# Reshaping a minibinder against Terminal repeat-encoded protein

The covered surface of Terminal repeat-encoded protein combined a helical face, rich in aromatic and charged side chains, with neighbouring strands. A 75-residue minibinder lay across it, mainly using its third and fourth helices.

Target sequence: MIKERITNILKRMTFEYFKVTEIDNNLPDMVEAEITNMITKQKHYIYFPYDMLERWYSYQNLKYNLVKEYILNNISEDYYSLKEDVWSNK

Starting binder: MSEIEKALSRGSSESAKIARRRLDELIERVRGATNPRDFARRAAVAYSELFDALIDEGYSEEDILEILRAIRALQ

A model of the two together, with the target as the first chain:
């Protein structure tokens, strides 16, 4: 159930310059999401430990905005670097 | 650190100290990463510990989202 919930959220999640390109929910202790920078094609791997997901679910349900903010925090350096490159090229 | 301190101040002074300590540990843990997957694994552990502390200290979901946004703004 928790694996299915996070998988369904990740499948529909959208970002400005990034896309969820792979979801691996067969690992023994966590879900792995591959987030691809659609401009540079650089890949980021984001891990969701099952214990963390269970804690989120128990606390306030497993919600889209919390998952998205977690991902953005884990790719934030690339995200900000990309914005700088866009402005610098003008 | 006014944005982080503002976000943490929605909790008690003691709660804010505990949360800040976990944030400092997160920053230190991911700083030592040697490759992208190492970074991601370290971040997962550190964020899991940070979320546990925030929930234990009584921060609401909205508070937690504001804390995450404040952390991101530092970068």
């Amino acid at each position: 159930m928790i694996k299915e919930r996070i998988t369904n959220i990740l499948k529909r999640m959208t970002f400005e310059y990034f896309k969820v390109t792979e979801i691996d929910n067969n690992l023994p202790d966590m879900v792995e999401a591959e987030i691809t920078n659609m401009i540079t094609k650089q890949k980021h791997y984001i891990y969701f430990p099952y214990d963390m997901l269970e804690r989120w679910y128990s606390y306030q349900n497993l919600k889209y905005n919390l998952v998205k903010e977690y991902i953005l925090n884990n790719i934030s350096e690339d995200y900000y670097s990309l914005k700088e490159d866009v402005w610098s090229n003008k | 650190m006014s944005e982080i301190e503002k976000a943490l101040s929605r909790g008690s002074s003691e709660s804010a100290k505990i949360a800040r300590r976990r944030l400092d540990e997160l920053i230190e843990r991911v700083r030592g990463a040697t490759n992208p997957r190492d970074f991601a694994r370290r971040a997962a552990v550190a964020y899991s510990e940070l979320f546990d502390a925030l929930i234990d200290e009584g921060y609401s979901e909205e508070d937690i989202l504001e804390i995450l946004r404040a952390i991101r703004a530092l970068q």

All structures were computer models, and every binding outcome was predicted from them rather than measured. Each variant carried substitutions in the binder and was compared with the reference, the best design up to that point.

## 1. A40H+R72Q

A40H+R72Q was predicted to bind much worse, and could not be placed reliably. In helix 3, Ala40 had rested against target Tyr47, where histidine may have been too bulky. In helix 4, Arg72 had formed a salt bridge with target Glu69, which neutral glutamine cannot reproduce.

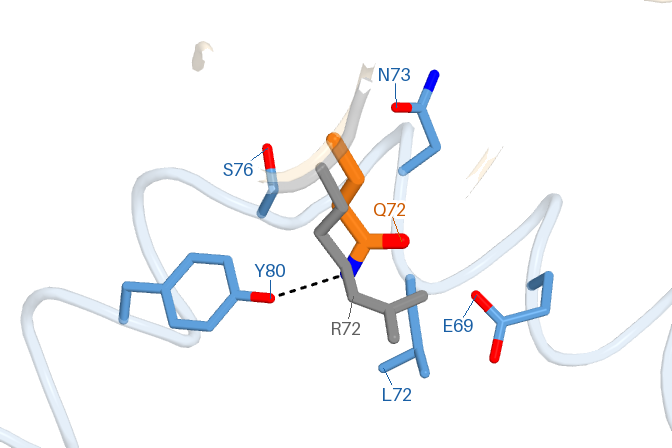
R72Q near target Glu69, Leu72 and Ser76, with the old side chain gray, the new one orange and target residues blue. Each close-up shows one of several predicted models, with close polar atoms joined by dashes; the text counts only contacts that most of the models share.

## 2. R41F+F51Y+I64M

R41F+F51Y+I64M was a far poorer predicted binder, with no dependable model of the complex. Binder Arg41 and Ile64 had met target Tyr47 and Tyr59, respectively. Phe51 had nestled among target Met52, Trp56, Leu66 and Tyr70, a largely nonpolar patch that might have left an added hydroxyl without a partner.

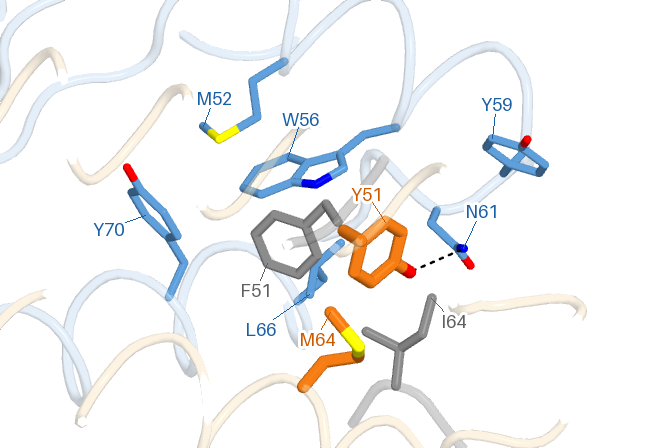
F51Y and I64M with target Met52, Trp56, Tyr59, Leu66 and Tyr70.

## 3. P36R+L68M

With P36R+L68M, the modelled interface improved. In helix 3, Arg36 reached target Gln42, whereas proline had made no lasting contact. In helix 4, Met68 kept leucine's contacts with target Glu69 and Asn73 and added Tyr70, perhaps because its unbranched chain could extend further. Binder Phe39 also gained contact with target Asn74. Both substitutions entered the reference, their separate contributions unknown.

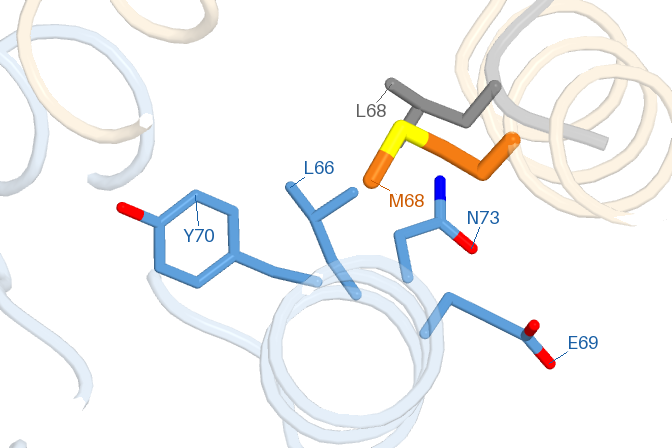
L68M beside target Glu69, Tyr70 and Asn73.

## 4. E61P+A73P

E61P+A73P was expected to be a weaker binder. In helix 4, Glu61 had supplied a salt bridge to target Lys63 and a backbone hydrogen bond to target Tyr59. Proline, which lacks both charge and a backbone NH, only leaned on that tyrosine. Pro73 newly touched target Ser76, but the binder moved and Phe51 left target Met52 and Tyr70.

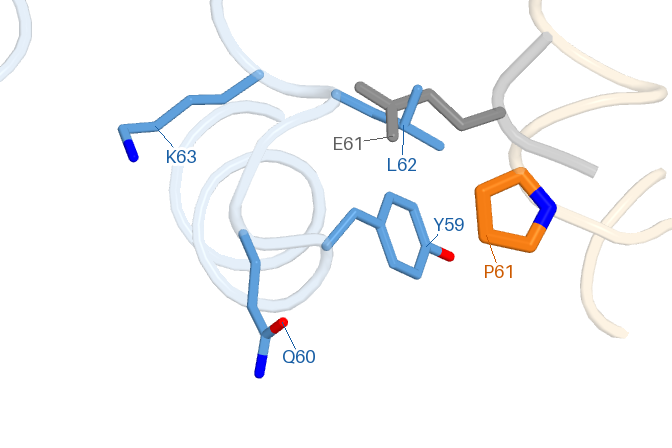
E61P beside target Tyr59, Gln60 and Lys63.

## 5. A40F+I55L+I64Y

Predicted binding was much weaker for A40F+I55L+I64Y, and its placement was uncertain. Binder Ala40 had fitted against target Tyr45 and Tyr47, while Ile55 and Ile64 had both contacted target Tyr59. The new aromatic rings may have crowded these sites, though no substitution was isolated.

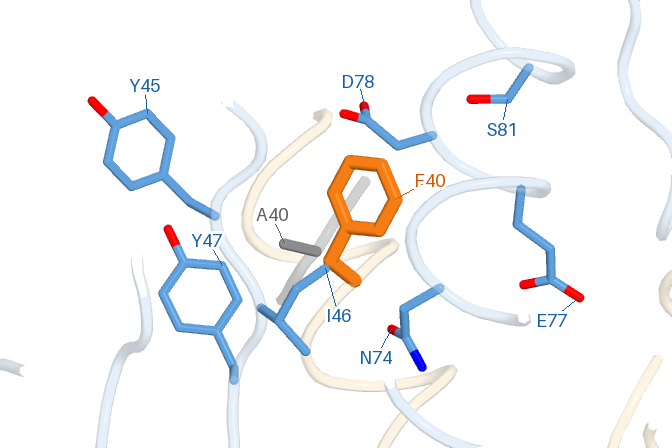
A40F near target Tyr45, Tyr47 and Asn74.

## 6. R36D+E61P

R36D+E61P was a poorer predicted binder. The short, acidic Asp36 did not maintain arginine's contact with target Gln42, and Pro61 again gave up the polar links to target Tyr59 and Lys63. The binder settled differently, separating its Ser48 from target Met52 and its Phe51 from target Tyr70.

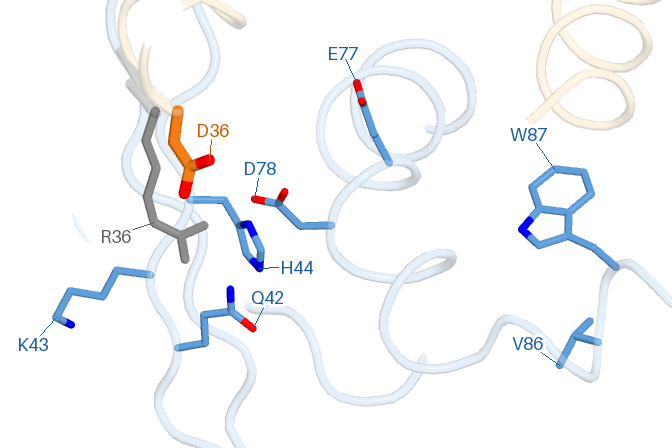
R36D near target Gln42, Lys43 and His44.

## 7. R31Y+F39D+L65F

The modelled interface deteriorated sharply with R31Y+F39D+L65F, leaving no trustworthy arrangement. Arg31, in helix 2, had only grazed the target. Aspartate removed the Phe39 ring that had met target Asn74 and Tyr80, while phenylalanine added bulk where Leu65 had fitted against target Asn65, Leu66 and Glu69. Either could have disturbed the fit.

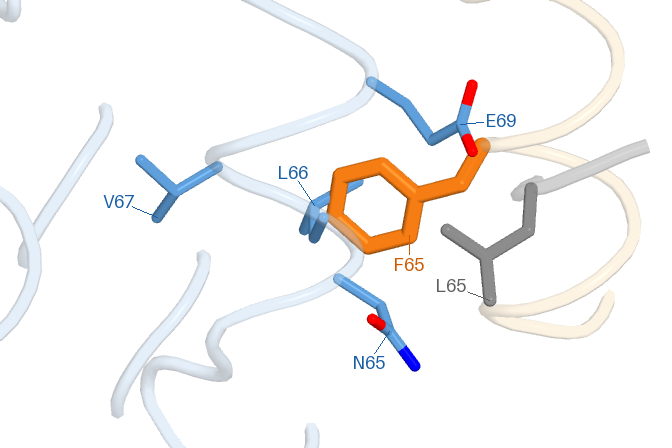
L65F, overlaid on the reference's pose, with target Asn65, Leu66 and Glu69.

## 8. V30L+A40L

V30L+A40L was predicted to bind far worse. Position 30, in helix 2, made no stable target contact with either side chain. Leu40 still touched target Tyr45 and Tyr47, but its binder neighbours Arg36, Arg37 and Phe39 lost target Gln42, Tyr45 and Asn74, respectively. The larger leucine may have propped this end of helix 3 away.

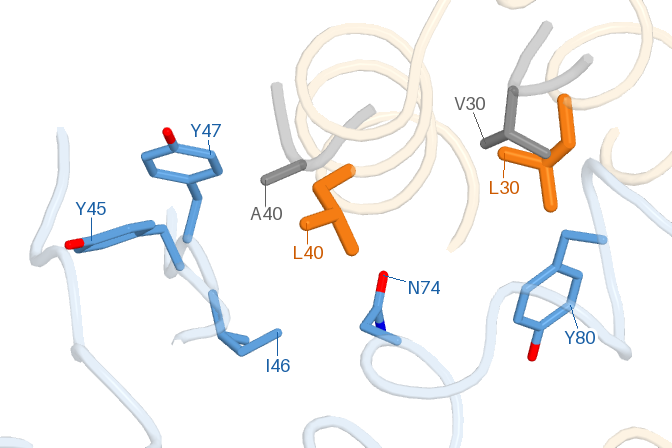
A40L and V30L with target Tyr45, Tyr47 and Asn74.

## 9. A7L+R36P+I55V

Predicted binding weakened with A7L+R36P+I55V. Position 7, in helix 1, stayed off the interface. Restoring Pro36 removed the contact with target Gln42, and the smaller Val55 kept target Tyr59 but no longer reached Arg55. As the binder moved, the backbone hydrogen bond between its loop residue Tyr59 and the target's Tyr59 also disappeared.

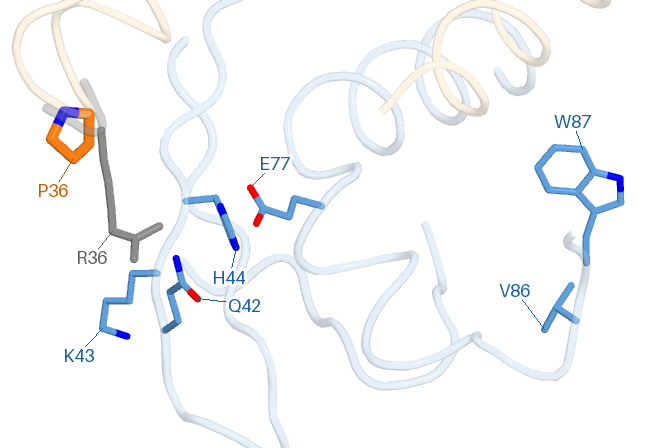
R36P near target Gln42, Lys43 and His44.

## 10. R41A+E61S+M68E

R41A+E61S+M68E was expected to be a much weaker binder, and no convincing complex emerged. Alanine removed the long chain that had lain on target Tyr47, and serine removed the charge paired with target Lys63. Glutamate replaced the nonpolar Met68 beside target Glu69, where like charges might have repelled.

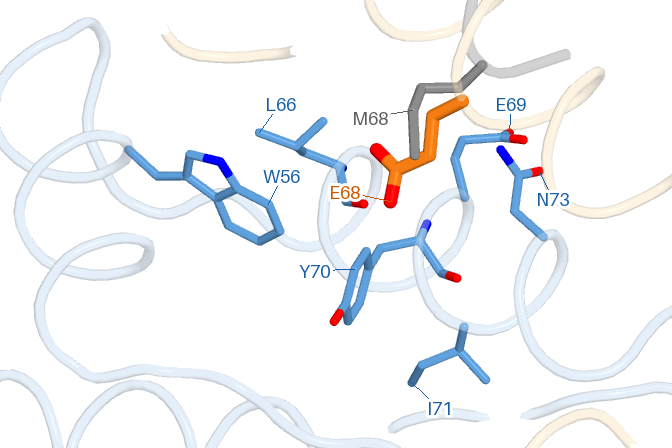
M68E, overlaid on the reference's pose, with target Glu69, Tyr70 and Asn73.

## 11. F39Y+Y47H+D52E

For F39Y+Y47H+D52E, the modelled interface deteriorated greatly. The binder was displaced, and Tyr39 only brushed target Asn73 and Asn74. In helix 3, His47 retained target Tyr70 but lost tyrosine's hydrogen bond to target Asn73. Glu52 touched target Arg55 without aspartate's salt bridge. Both losses suggested that side-chain length mattered for these polar pairings.

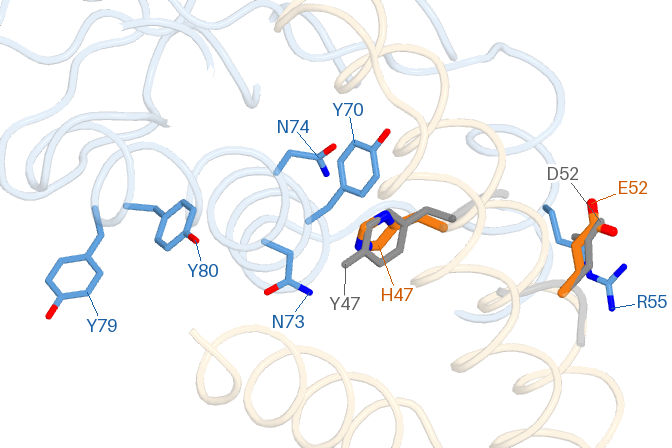
Y47H and D52E with target Arg55, Tyr70 and Asn73.

## 12. A44Q+R69G

A44Q+R69G was a much poorer predicted binder whose position remained unresolved. Ala44, in helix 3, had sat against target Tyr47 and Pro49, possibly leaving too little room for glutamine. Glycine removed binder Arg69's salt bridge with target Glu69 and may also have loosened helix 4.

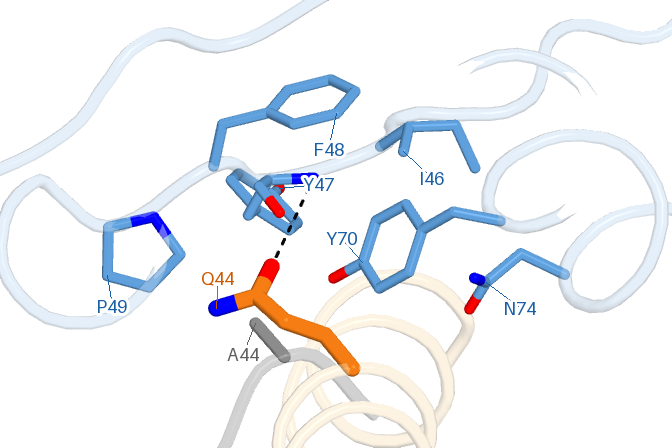
A44Q beside target Tyr47 and Pro49.

## 13. S60T+L74F

S60T+L74F was predicted to bind much worse. Loop position 60 skimmed target Tyr59 before and after, and position 74, in helix 4, had no persistent target contact. Binder Arg72 lost hydrogen bonds to target Glu69 and Asn73, and Phe39 lost target Asn74, but the substituted residues' own contacts did not explain why.

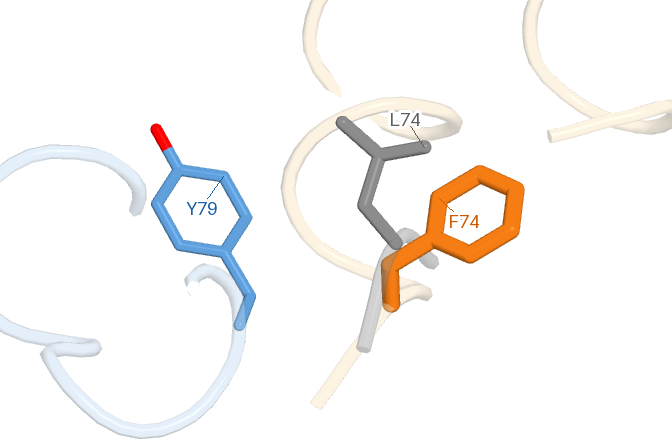
L74F with target Tyr79.

## 14. F39Y+A40G+A73P

F39Y+A40G+A73P was expected to be a stronger binder. Tyr39 kept target Asn74 but released Tyr80, which binder Pro73 and Arg72 now contacted. Gly40 made only glancing contact with target Tyr45 and Tyr47. The binder repositioned, bringing Arg36 onto target Tyr45 and giving Arg72 a backbone hydrogen bond to target Ser76, although Phe51 left target Met52 and Tyr70.

Removing the methyl group at position 40 may have let helix 3 settle closer. F39Y and A73P had each appeared in poorer variants, so the gain could only be assigned to the combination. All three entered the reference.

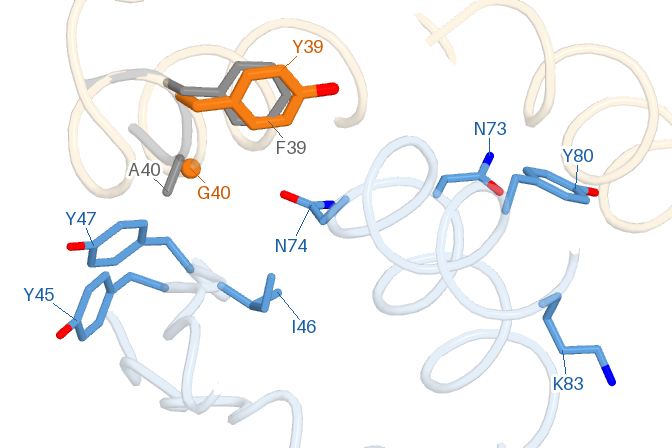
F39Y and A40G with target Tyr45, Tyr47, Asn74 and Tyr80.

## 15. S48N+I71T

S48N+I71T was predicted to bind worse. In helix 3, Asn48 kept serine's contact with target Met52 and added hydrogen bonds to target Asp51 and Arg55. However, binder Asp56 lost its salt bridge to that arginine, so the new bond may have come at its expense. Position 71, in helix 4, stayed in marginal contact with target Asn73.

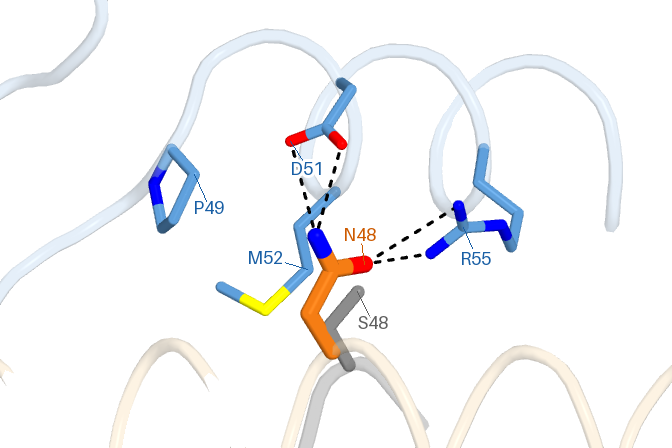
S48N with target Asp51, Met52 and Arg55.

## 16. F51D+E61P

Predicted binding was far weaker with F51D+E61P, and no reliable placement was found. Aspartate put a charge where Phe51 had met target Trp56 and Leu66, probably a costly place to bury one. Proline also removed the groups through which Glu61 had bonded to target Tyr59 and Lys63.

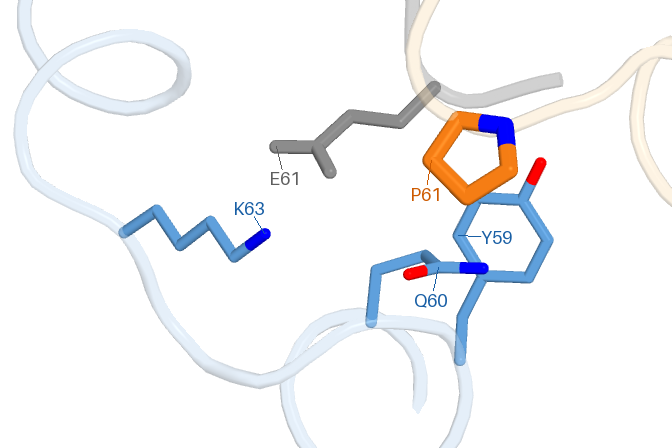
E61P, overlaid on the reference's pose, with target Tyr59, Gln60 and Lys63.

## 17. K6R+F51D+E61P

K6R+F51D+E61P was a far poorer predicted binder, again without a credible complex. Lys6 lay in helix 1, off the interface. Exchanging it for another positive residue did not offset the loss of the Phe51 ring and the Glu61 charge.

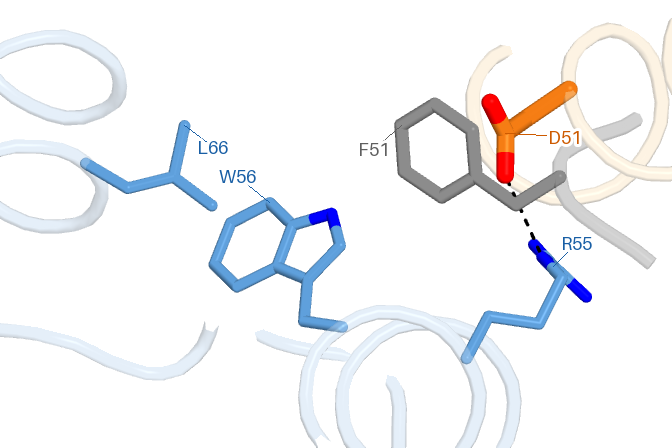
F51D with target Arg55, Trp56 and Leu66.

## What the predictions favored

The best design was variant 14, which carried P36R+F39Y+A40G+L68M+A73P relative to the start. It was predicted to bind much better than the starting design, with a confidently modelled interface.

Final binder: MSEIEKALSRGSSESAKIARRRLDELIERVRGATNRRDYGRRAAVAYSELFDALIDEGYSEEDILEIMRAIRPLQ

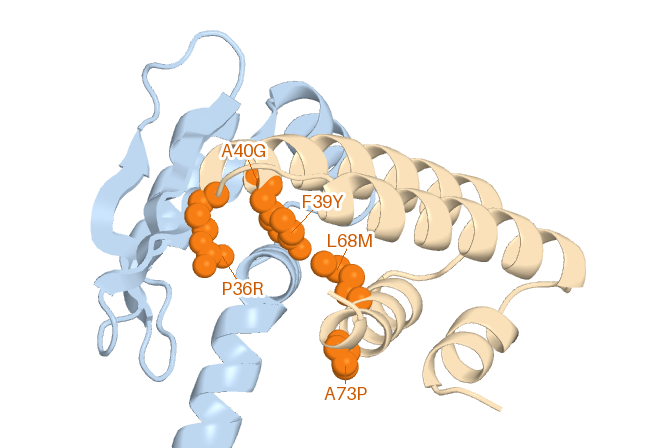
The final complex, with the target pale blue, the binder pale orange and side chains differing from the start as orange spheres.

Against the target's strands, the predictions favored long, basic side chains: Arg36 at target Gln42, His44 and Tyr45, Arg37 at Glu32, and Arg41 at Tyr47. Between them they favored small residues, Gly40 and Ala44.

On the helical face, they favored nonpolar side chains: Phe51 against target Trp56 and Leu66, Ile55 and Ile64 against Tyr59, Leu65 against Leu66, and Met68 against Tyr70. Binder Tyr47 hydrogen-bonded to target Asn73, while Tyr39 and Pro73 covered target Asn74 and Tyr80. Complementary charges bordered this core, with Asp52 and Asp56 paired to target Arg55, Glu61 to target Lys63, and Arg69 and Arg72 to target Glu69.

Because substitutions always came in groups, the features to avoid were inferences: bulk at binder positions 40 and 44, acidic residues at 39, 51 and 68, proline at 61, and changes that broke the existing salt bridges.